# Designing a Minibinder for the Thioesterase THEM4

The target is acyl-coenzyme A thioesterase THEM4 from Actinomycetes; the sequence shown may be one domain of it.

Target sequence: MTATLPWAGTEHHCFGCSPDNPSGLRLEFTDDGDTLSAEFELDHHYESYPGVVHGGILAVICDETMGNLIVLRLGVPALTTSMRTRYVGVVRVGQPYRCVARAVTGGELVRASAEILDAHGEIVGTATATYKPQRSAA

Starting minibinder, the first incumbent: SRRRERIRRELIGFIAALDPTRLPTPRDRRAVARLVRLAHEVLRDPGVSEEDLEEMMDIIEEAYFHPGRTDADADIAALEAIRARYN

The two are predicted to dock like this:
């Protein structure tokens, strides 16, 4: 099921998910109730070494997937306060991958994780992060 | 310190919020439950070091989010070693 974010239909330029950012990734998310996921296949504009997707772009994909999961679950924006990534495989230009995020809400910060899977279901990268929900006092 | 107290609150909140039914197998559920119990025992000491709090957080976080990628016996032994420092 394609997830609909609170700002859908408004003009914004998020690098990760906005359809209106011509330089962005234009990620679309699927909500299965337990996780949020994004499928992606990136071209040469996102490479570091020839044919290899830049690790920083992968970090954006993880951050967007985890952060949007939290927004969908809590109904408020959430700011990233920390993130660490691990790259155990190589993500290649022109190949399909999937990022899958989970979160635990509780305490002052929300903790989340993401896994990047190749077409065979093997993990090629992971992320763990914390988020501060922006709960309005008014 | 302020940082230690913040990490302590974060750990308490995290372990209280875990949902064991999300874990895929009874073995994974038992492992995480034991890690949570050990963490509660350590947290009875208000003086637990920042480093030990961070280590407990990292261990439980990995076991919960990535149960197929951690060694449950090693994780339990690590928390037992931390507990021993405060008994």
């Amino acid at each position: 099921m394609t997830a609909t974010l609170p700002w859908a239909g408004t003009e914004h330029h998020c690098f990760g998910c906005s359809p209106d950012n011509p330089s962005g990734l234009r990620l679309e998310f699927t909500d299965d109730g337990d996780t949020l996921s994004a499928e992606f296949e990136l071209d040469h504009h996102y490479e570091s070494y020839p044919g290899v997707v830049h690790g920083g772009i992968l970090a954006v994909i993880c951050d967007e997937t985890m952060g949007n999961l939290i927004v969908l679950r809590l109904g408020v924006p959430a700011l990233t306060t920390s993130m660490r990534t691990r790259y155990v495989g190589v993500v290649r230009v022109g190949q399909p991958y999937r990022c899958v995020a989970r979160a635990v809400t509780g305490g002052e910060l929300v903790r989340a994780s993401a896994e990047i899977l190749d077409a065979h279901g093997e993990i090629v990268g992971t992320a763990t992060a914390t988020y501060k929900p922006q709960r309005s006092a008014a | 310190s302020r940082r230690r107290e913040r990490i302590r609150r974060e750990l308490i909140g995290f372990i209280a919020a875990l949902d064991p039914t999300r874990l895929p197998t009874p073995r994974d559920r038992r492992a995480v439950a034991r890690l949570v119990r050990l963490a509660h025992e350590v947290l009875r000491d208000p003086g637990v070091s920042e480093e030990d709090l961070e280590e407990m957080m990292d261990i439980i976080e990995e076991a919960y989010f990535h149960p197929g990628r951690t060694d449950a016996d090693a994780d339990i032994a690590a928390l037992e070693a931390i507990r021993a420092r405060y008994n």

Every structure and outcome described here is computed by a model, and none of it has been checked in an experiment.

## Candidate 1: R to F at position 6

The first candidate makes one substitution near the start of the binder's helix 1, R to F at position 6. It ranks worse than the incumbent, which stays in place. In the incumbent, binder R6 has no steady contact with the target, so no known interaction is given up. The model finds no placement for the F6 version that it trusts, so its contacts cannot be read. The likeliest inference is modest: a charged, water-loving side chain becomes a greasy one with no dependable partner here.

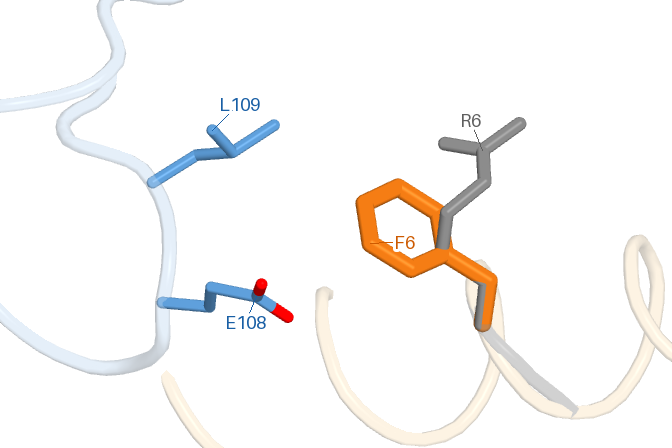
Binder R6 (gray) changed to F6 (orange), with the variant laid onto the earlier design's pose, near target E108 and L109 (blue). The close-ups each come from a single predicted structure, whose polar contacts are dashed; only those that persist from model to model count as bonds in the text.

## Candidate 2: F to R at position 65

This substitution falls late in helix 3 of the binder, F to R at position 65. The change is predicted to diminish binding, and the incumbent is kept. Binder F65 lies against a broad patch of target strand residues: R102, A103, V104, R111, A112 and S113. With R65, the model no longer settles on a reliable arrangement. A plausible reason is charge, since the patch includes two target arginines, R102 and R111, that would repel a third.

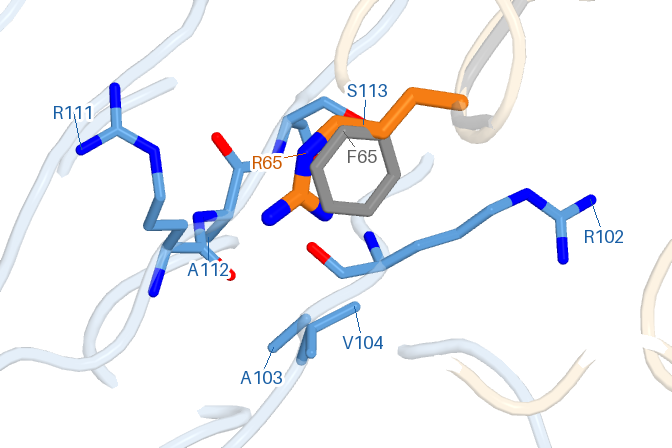
Binder F65R, with the variant laid onto the earlier design's pose, beside target R102, A103, V104, R111, A112 and S113.

## Candidate 3: E to D at position 61

Here E becomes D at position 61, in the middle of helix 3. By the model, this candidate is about as likely to bind as the incumbent, and it is not carried forward. Binder E61 forms salt bridges with target R84 and R111 and rests against T128. D61 keeps the bridge to R111 and the contact with T128 but loses R84, perhaps because its side chain is shorter. Elsewhere, binder E10 gains a hydrogen bond and packing with target T130, and binder H66 gains a hydrogen bond to S113. These gains may offset the lost bridge.

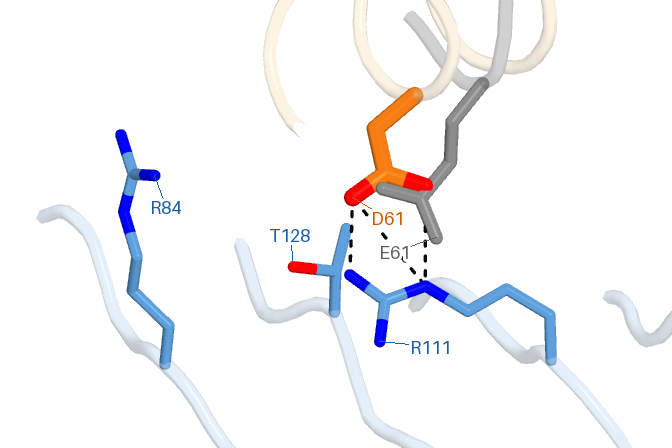
Binder E61D, with target R84, R111 and T128.

## Candidate 4: D to S at position 58 and E to A at position 62

Two acidic residues of helix 3 are replaced together, D to S at position 58 and E to A at position 62. The pair ranks level with the incumbent, which is retained. In this incumbent, both acids make only marginal contact: D58 with target R84, and E62 with R84, R86 and T128. Neither replacement touches the target steadily. Little was in place to lose, which may be why little changes. Binder H66 also gains a hydrogen bond to target S113, and binder R69 comes to rest on I123.

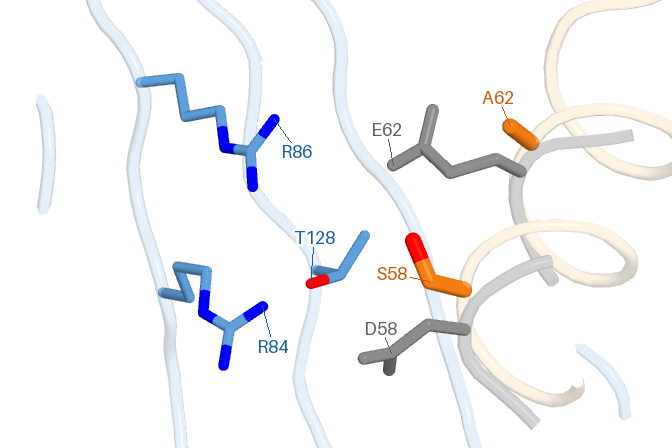
Binder D58S and E62A, with target R84, R86 and T128.

## Candidate 5: D to A at position 58 and F to M at position 65

This candidate pairs D to A at position 58 with F to M at position 65, both in helix 3. Together they are computed to be unfavorable, so the incumbent remains. Before the change, D58 only grazes target R84, while F65 covers the patch from R102 to V104 and from R111 to S113. The model offers no trustworthy pose for the new pair. Methionine is greasy but lacks the flat aromatic ring, which may matter on this patch. Because the two substitutions were made together, the loss cannot be assigned to either.

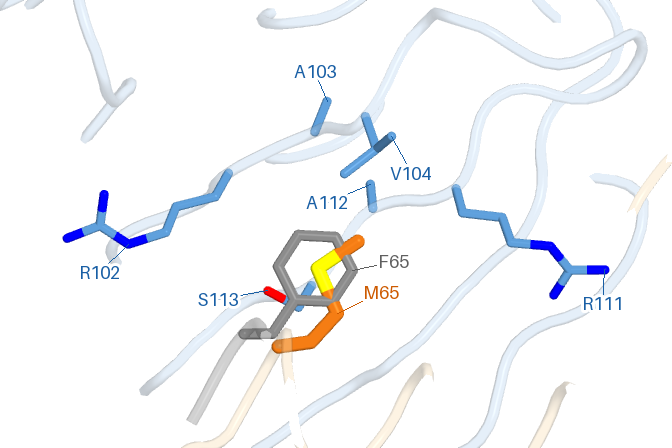
Binder F65M, with target R102, A103, V104, R111, A112 and S113.

## Candidate 6: G to R at position 68

The next substitution is in the loop after helix 3, G to R at position 68. It is predicted to boost binding by a large margin, and it becomes the new incumbent. Binder G68 has no steady contact with the target. R68 forms a salt bridge with target E122, hydrogen-bonds to the backbone of G121 and packs against I123, all in one target loop. The simplest inference is that a long, positive side chain finds an acidic partner where there had been no side chain at all. Nearby, binder H66 gains a hydrogen bond to the backbone of target A127, and binder R69 now rests on I123.

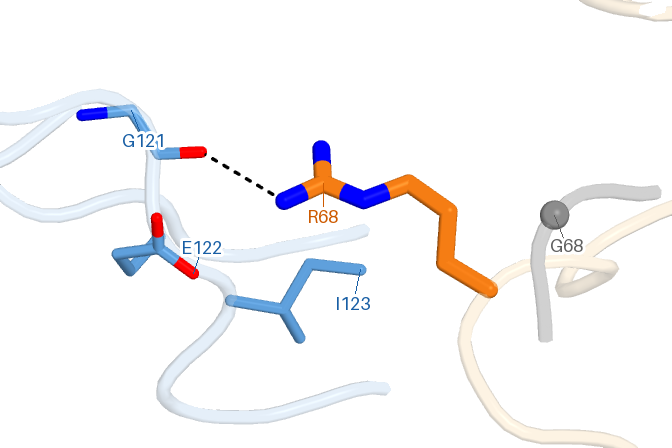
Binder G68R, with target G121, E122 and I123.

## Candidate 7: E to K at position 61

Position 61 in helix 3 changes again, this time from E to K. The result ranks far worse, and the incumbent with R68 stays. Binder E61 has its salt bridges with target R84 and R111 and its contact with T128. K61 reverses the charge in front of those two arginines, and the model no longer gives a confident pose. Repulsion between like charges is the natural explanation. It also fits the earlier D61 result, where the negative charge was kept and the ranking held.

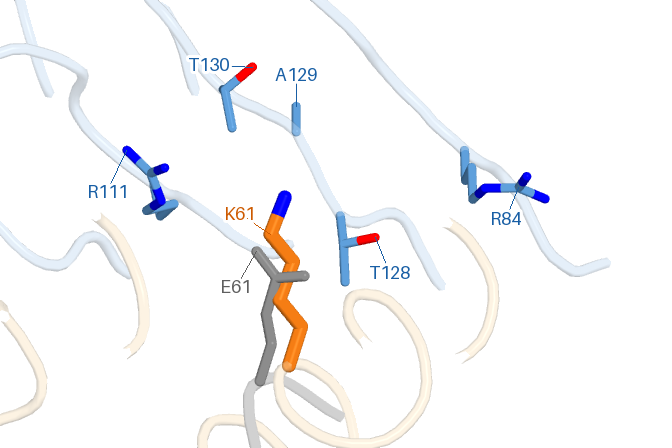
Binder E61K, with target residues including R84, R111 and T128.

## Candidate 8: A to N at position 16 and R to V at position 69

Two distant sites change together, A to N at position 16 in helix 1 and R to V at position 69 in the loop after helix 3. The pair is computed to be favorable and is carried forward as the incumbent. Position 16 has no steady target contact before or after. At position 69, R packs on target V88 and I123, while V keeps only I123. Elsewhere, binder D58 gains a salt bridge with target R84, E10 packs on G107 and R22 packs on R102, though F65 loses its contact with R102. A small greasy side chain does suit I123, but the share owed to each substitution is unknown.

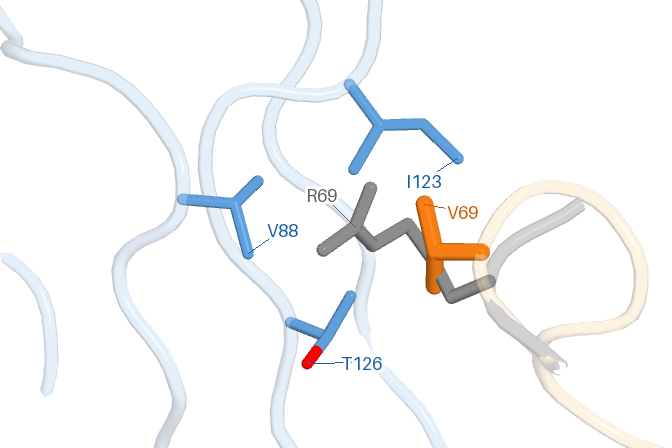
Binder R69V, with target V88, I123 and T126.

## Candidate 9: R to F at position 6

The substitution R to F at position 6 in helix 1 returns, now on the updated incumbent. This time the design is more likely to bind, by the model, and it becomes the incumbent. Binder R6 had made only slight contact with target E108; F6 packs on both E108 and L109. An aromatic ring against the greasy L109 is a reasonable source of the gain. The same substitution ranked worse on the starting design, so its value seems to depend on the surrounding design. The contacts do not show which of the intervening changes matters.

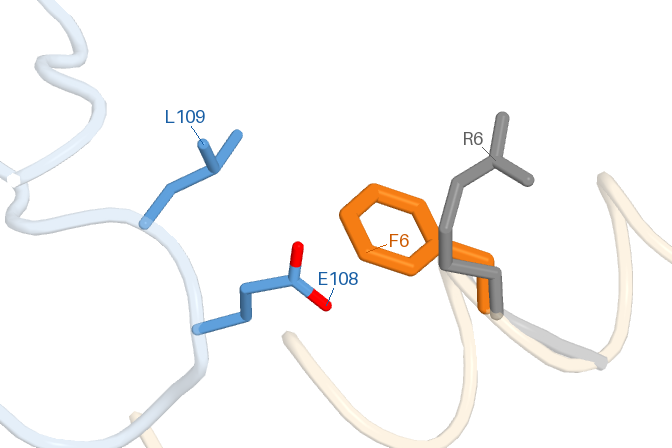
Binder R6F, with target E108 and L109.

## Candidate 10: F to R at position 65

F to R at position 65 in helix 3 is also tried again on the newer design. It is predicted to destabilize the complex severely, and the incumbent stands. Binder F65 packs on target V104, R111, A112 and S113, whereas R65 has only a faint contact with S113. The whole pose shifts: binder R2 reaches target E108, and R3 bonds to T81 and S82, but F6 and E10 lose contacts around G107 and E108. As before, placing a positive charge near target R111 is a likely cause, and the new polar contacts do not make up for it.

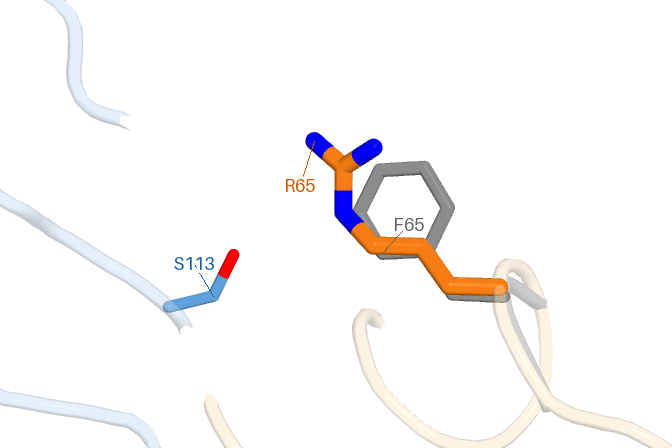
Binder F65R, with the old binder laid onto the new pose, near target S113.

## Candidate 11: V to Q at position 69

In the loop after helix 3, V becomes Q at position 69. The model sees no real difference in ranking, and the incumbent is kept. Both side chains pack on target I123, which may be why the change is tolerated. Other contacts move: binder F65 regains R102, while D58 and E61 lose their salt bridges with target R84. The contacts alone do not explain why those losses carry so little penalty.

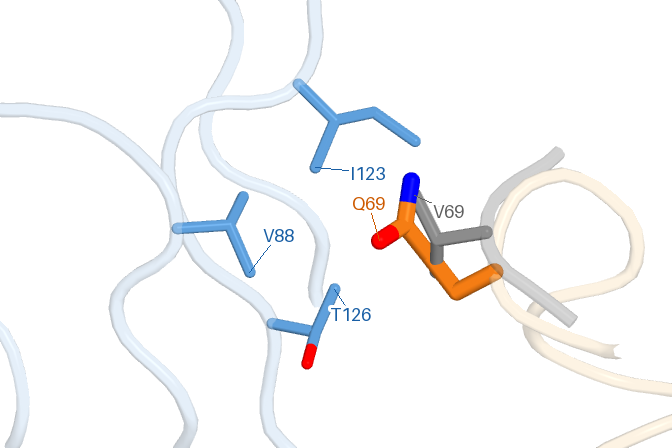
Binder V69Q, with target V88, I123 and T126.

## Candidate 12: E to N at position 10

This substitution is in helix 1, E to N at position 10. It ranks far below the incumbent and is dropped. Binder E10 hydrogen-bonds to the backbone of target E108 and L109 and packs on G107 and E108, despite sitting near the like charge of E108. N10 keeps the backbone hydrogen bonds but loses the packing, perhaps because it is shorter. Binder R9 gains a salt bridge with target E108, while E61 loses R84 and packs on R111. Relief from the like charge might have been expected to help, and the contacts do not fully account for so large a drop.

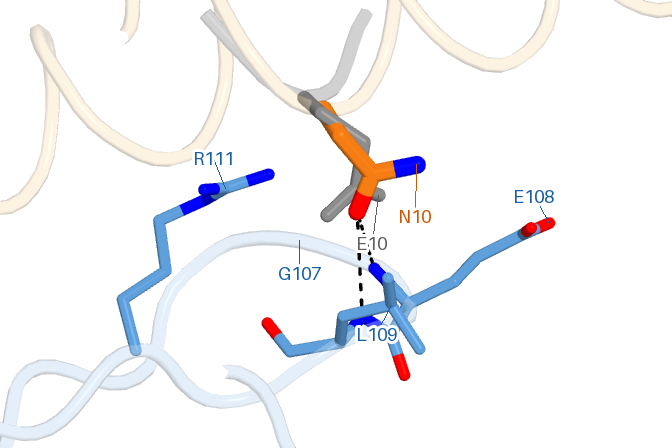
Binder E10N, with target G107, E108, L109 and R111.

## Candidate 13: Y to F at position 64

Y becomes F at position 64 in helix 3, a change that removes a single hydroxyl group. Predicted binding is essentially unchanged, and the incumbent stays. Both aromatic rings pack on target V104, and the tyrosine makes no hydrogen bond to the target that could be lost. The ring therefore seems to do the work here. Binder E61 also picks up packing on target R111, with no visible benefit to the ranking.

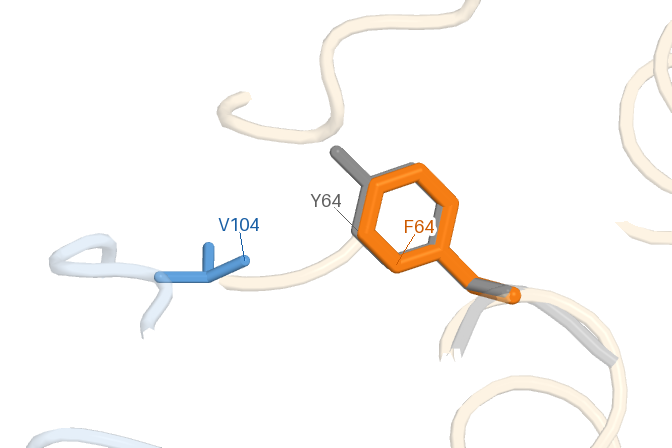
Binder Y64F, with target V104.

## Candidate 14: E to G at position 62

Next comes E to G at position 62, in helix 3. The substitution is computed to be strongly unfavorable, and the incumbent remains. In this design, binder E62 forms a salt bridge with target R84 and a hydrogen bond to T128. G62 has no side chain to make either, and binder H66 loses its own hydrogen bond to T128. The earlier swap of E62 for A, made alongside D58S, cost nothing, but E62 then had only marginal contacts. The loss of an established charge pair is the likely difference.

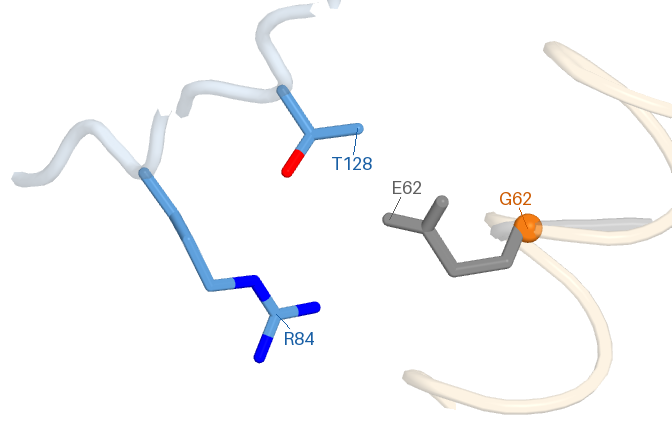
Binder E62G, with target R84 and T128.

## Candidate 15: A to L at position 17 and E to N at position 62

This pair joins A to L at position 17 in helix 1 with E to N at position 62 in helix 3. Together they are predicted to diminish binding greatly, so neither is kept. L17 packs on target V104 and G106, which A17 only brushes. N62 loses the salt bridge with R84 and the hydrogen bond to T128, keeping a faint touch on T128. Binder E10 also loses its packing on G107 and E108 and its hydrogen bond to the backbone of E108. The missing charge at position 62 fits the drop, but bulk at position 17 may contribute, and this pair cannot separate them.

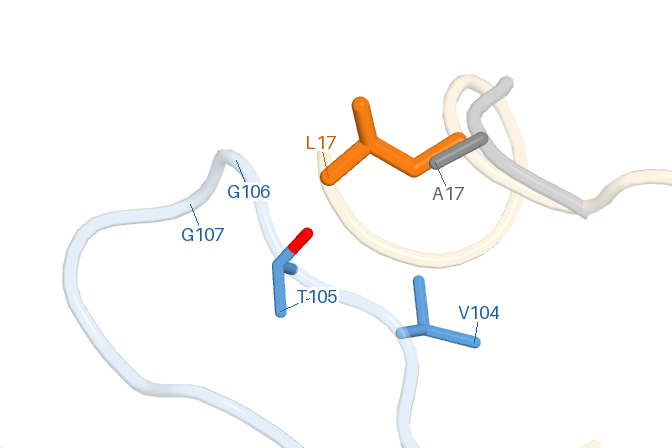
Binder A17L, with target V104, T105, G106 and G107.

## Candidate 16: D to E at position 58 and H to N at position 66

D becomes E at position 58 in helix 3, and H becomes N at position 66 in the loop that follows. The double substitution is much less likely to bind, by the model, and the incumbent holds. E58 keeps the salt bridge with target R84. Binder H66 packs on target E115 and T126 and hydrogen-bonds to E115, T128 and the backbone of A127; N66 only packs on T126. Binder E61 and E62 lose contacts with R84 and T128 too. The smaller side chain at position 66 is the likelier cause, though the pairing leaves this unproven.

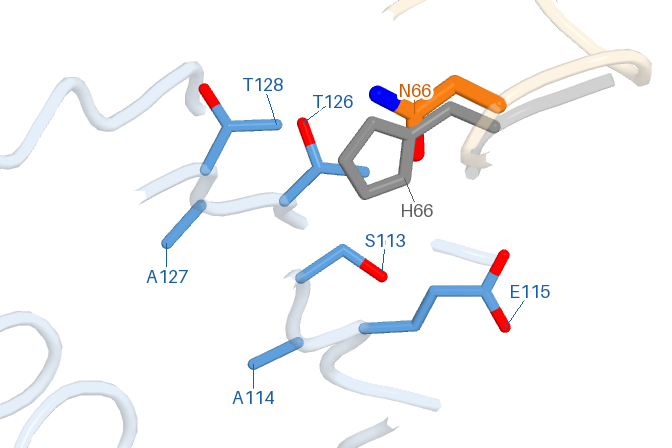
Binder H66N, with target residues including S113, E115, T126, A127 and T128.

## Candidate 17: F to Y at position 6

At position 6 in helix 1, F becomes Y, which adds a hydroxyl group to the ring. The two versions rank about equally, and the incumbent keeps F6. Binder F6 packs on target E108 and L109. Y6 stays packed on E108 and gains a hydrogen bond to it, but loses L109. A polar gain traded for a greasy loss would fit the even result.

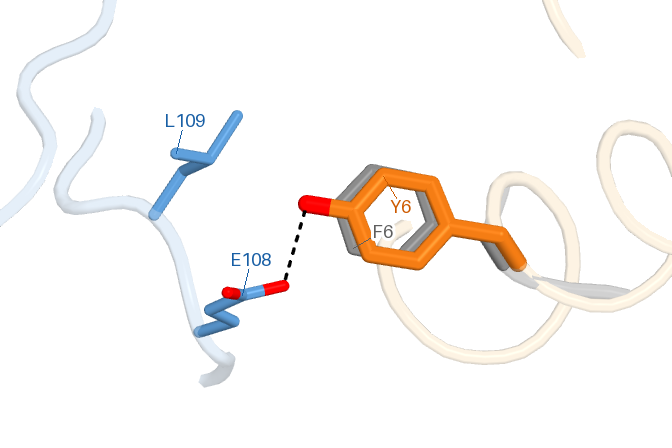
Binder F6Y, with target E108 and L109.

## Candidate 18: A to F at position 17

The last candidate places a large ring in helix 1, A to F at position 17. It ranks worse, and the incumbent is unchanged. Binder A17 only brushes target V104 and G106, while F17 packs on G106. Binder D58, in helix 3, loses its salt bridge with target R84. The ring may be too bulky for this spot, so that its own contact costs one elsewhere.

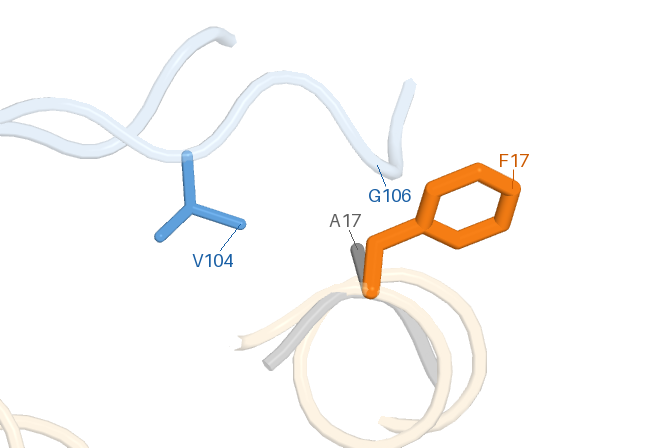
Binder A17F, with target V104 and G106.

## The final design

The overall best is the design from candidate 9, which differs from the start by R6F, A16N, G68R and R69V. It is predicted to bind far better than the starting design, with a confident modelled interface.

Final sequence: SRRREFIRRELIGFINALDPTRLPTPRDRRAVARLVRLAHEVLRDPGVSEEDLEEMMDIIEEAYFHPRVTDADADIAALEAIRARYN

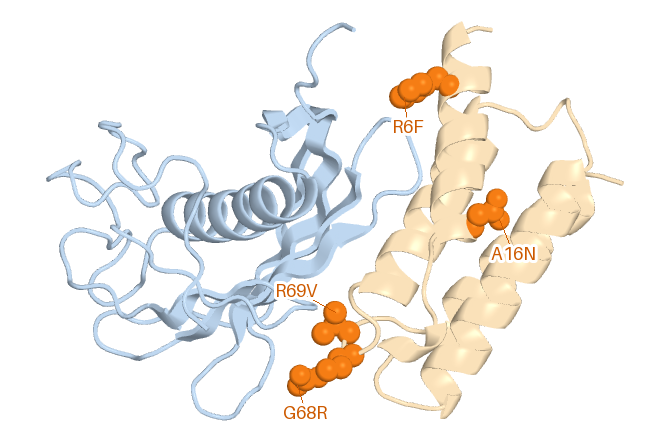
The whole final complex, with the target in pale blue, the binder in pale orange and the side chains that differ from the start as orange spheres.

## What this target wants from a binder

The predictions favor a binder that answers the target's charges and covers its greasy patch. Target R84 and R111 call for acids on helix 3. At position 61, E or D is tolerated and K is strongly disfavored. At position 62, E matters once it is engaged with R84 and T128: G alone is costly there, while A was harmless in an earlier design where E62 was barely engaged. D58 also bridges R84 in the final model, but it was never changed alone, so its worth is uncertain.

The patch around target V104, R111, A112 and S113 favors an aromatic residue at position 65. R fails there in two different designs; M also fared badly, but only alongside another change. Position 64 needs a ring against V104, and Y or F serves equally well.

At the target's E122 loop, the long positive side chain of R68 brings the clearest single gain. Next to it, position 69 accepts V or Q against I123. H66 makes several contacts that N66 does not reproduce, so keeping H is the cautious choice, though that test included a second substitution.

On helix 1, E10 is worth keeping despite its closeness to target E108. Position 6 favors an aromatic residue, F or Y, in the improved design, but F did not help in the original one. Position 17 is best left small: F ranks worse by itself, and L did poorly in a pair. N16 touches nothing and came in with V69, so its own effect is unknown. Binder F14, L18, R22 and M57 also contact the target in the final model, but no substitution tested them.

Above all, the predictions warn against positive charge facing R84 and R111, and against trading an engaged side chain for one that cannot make the same contacts.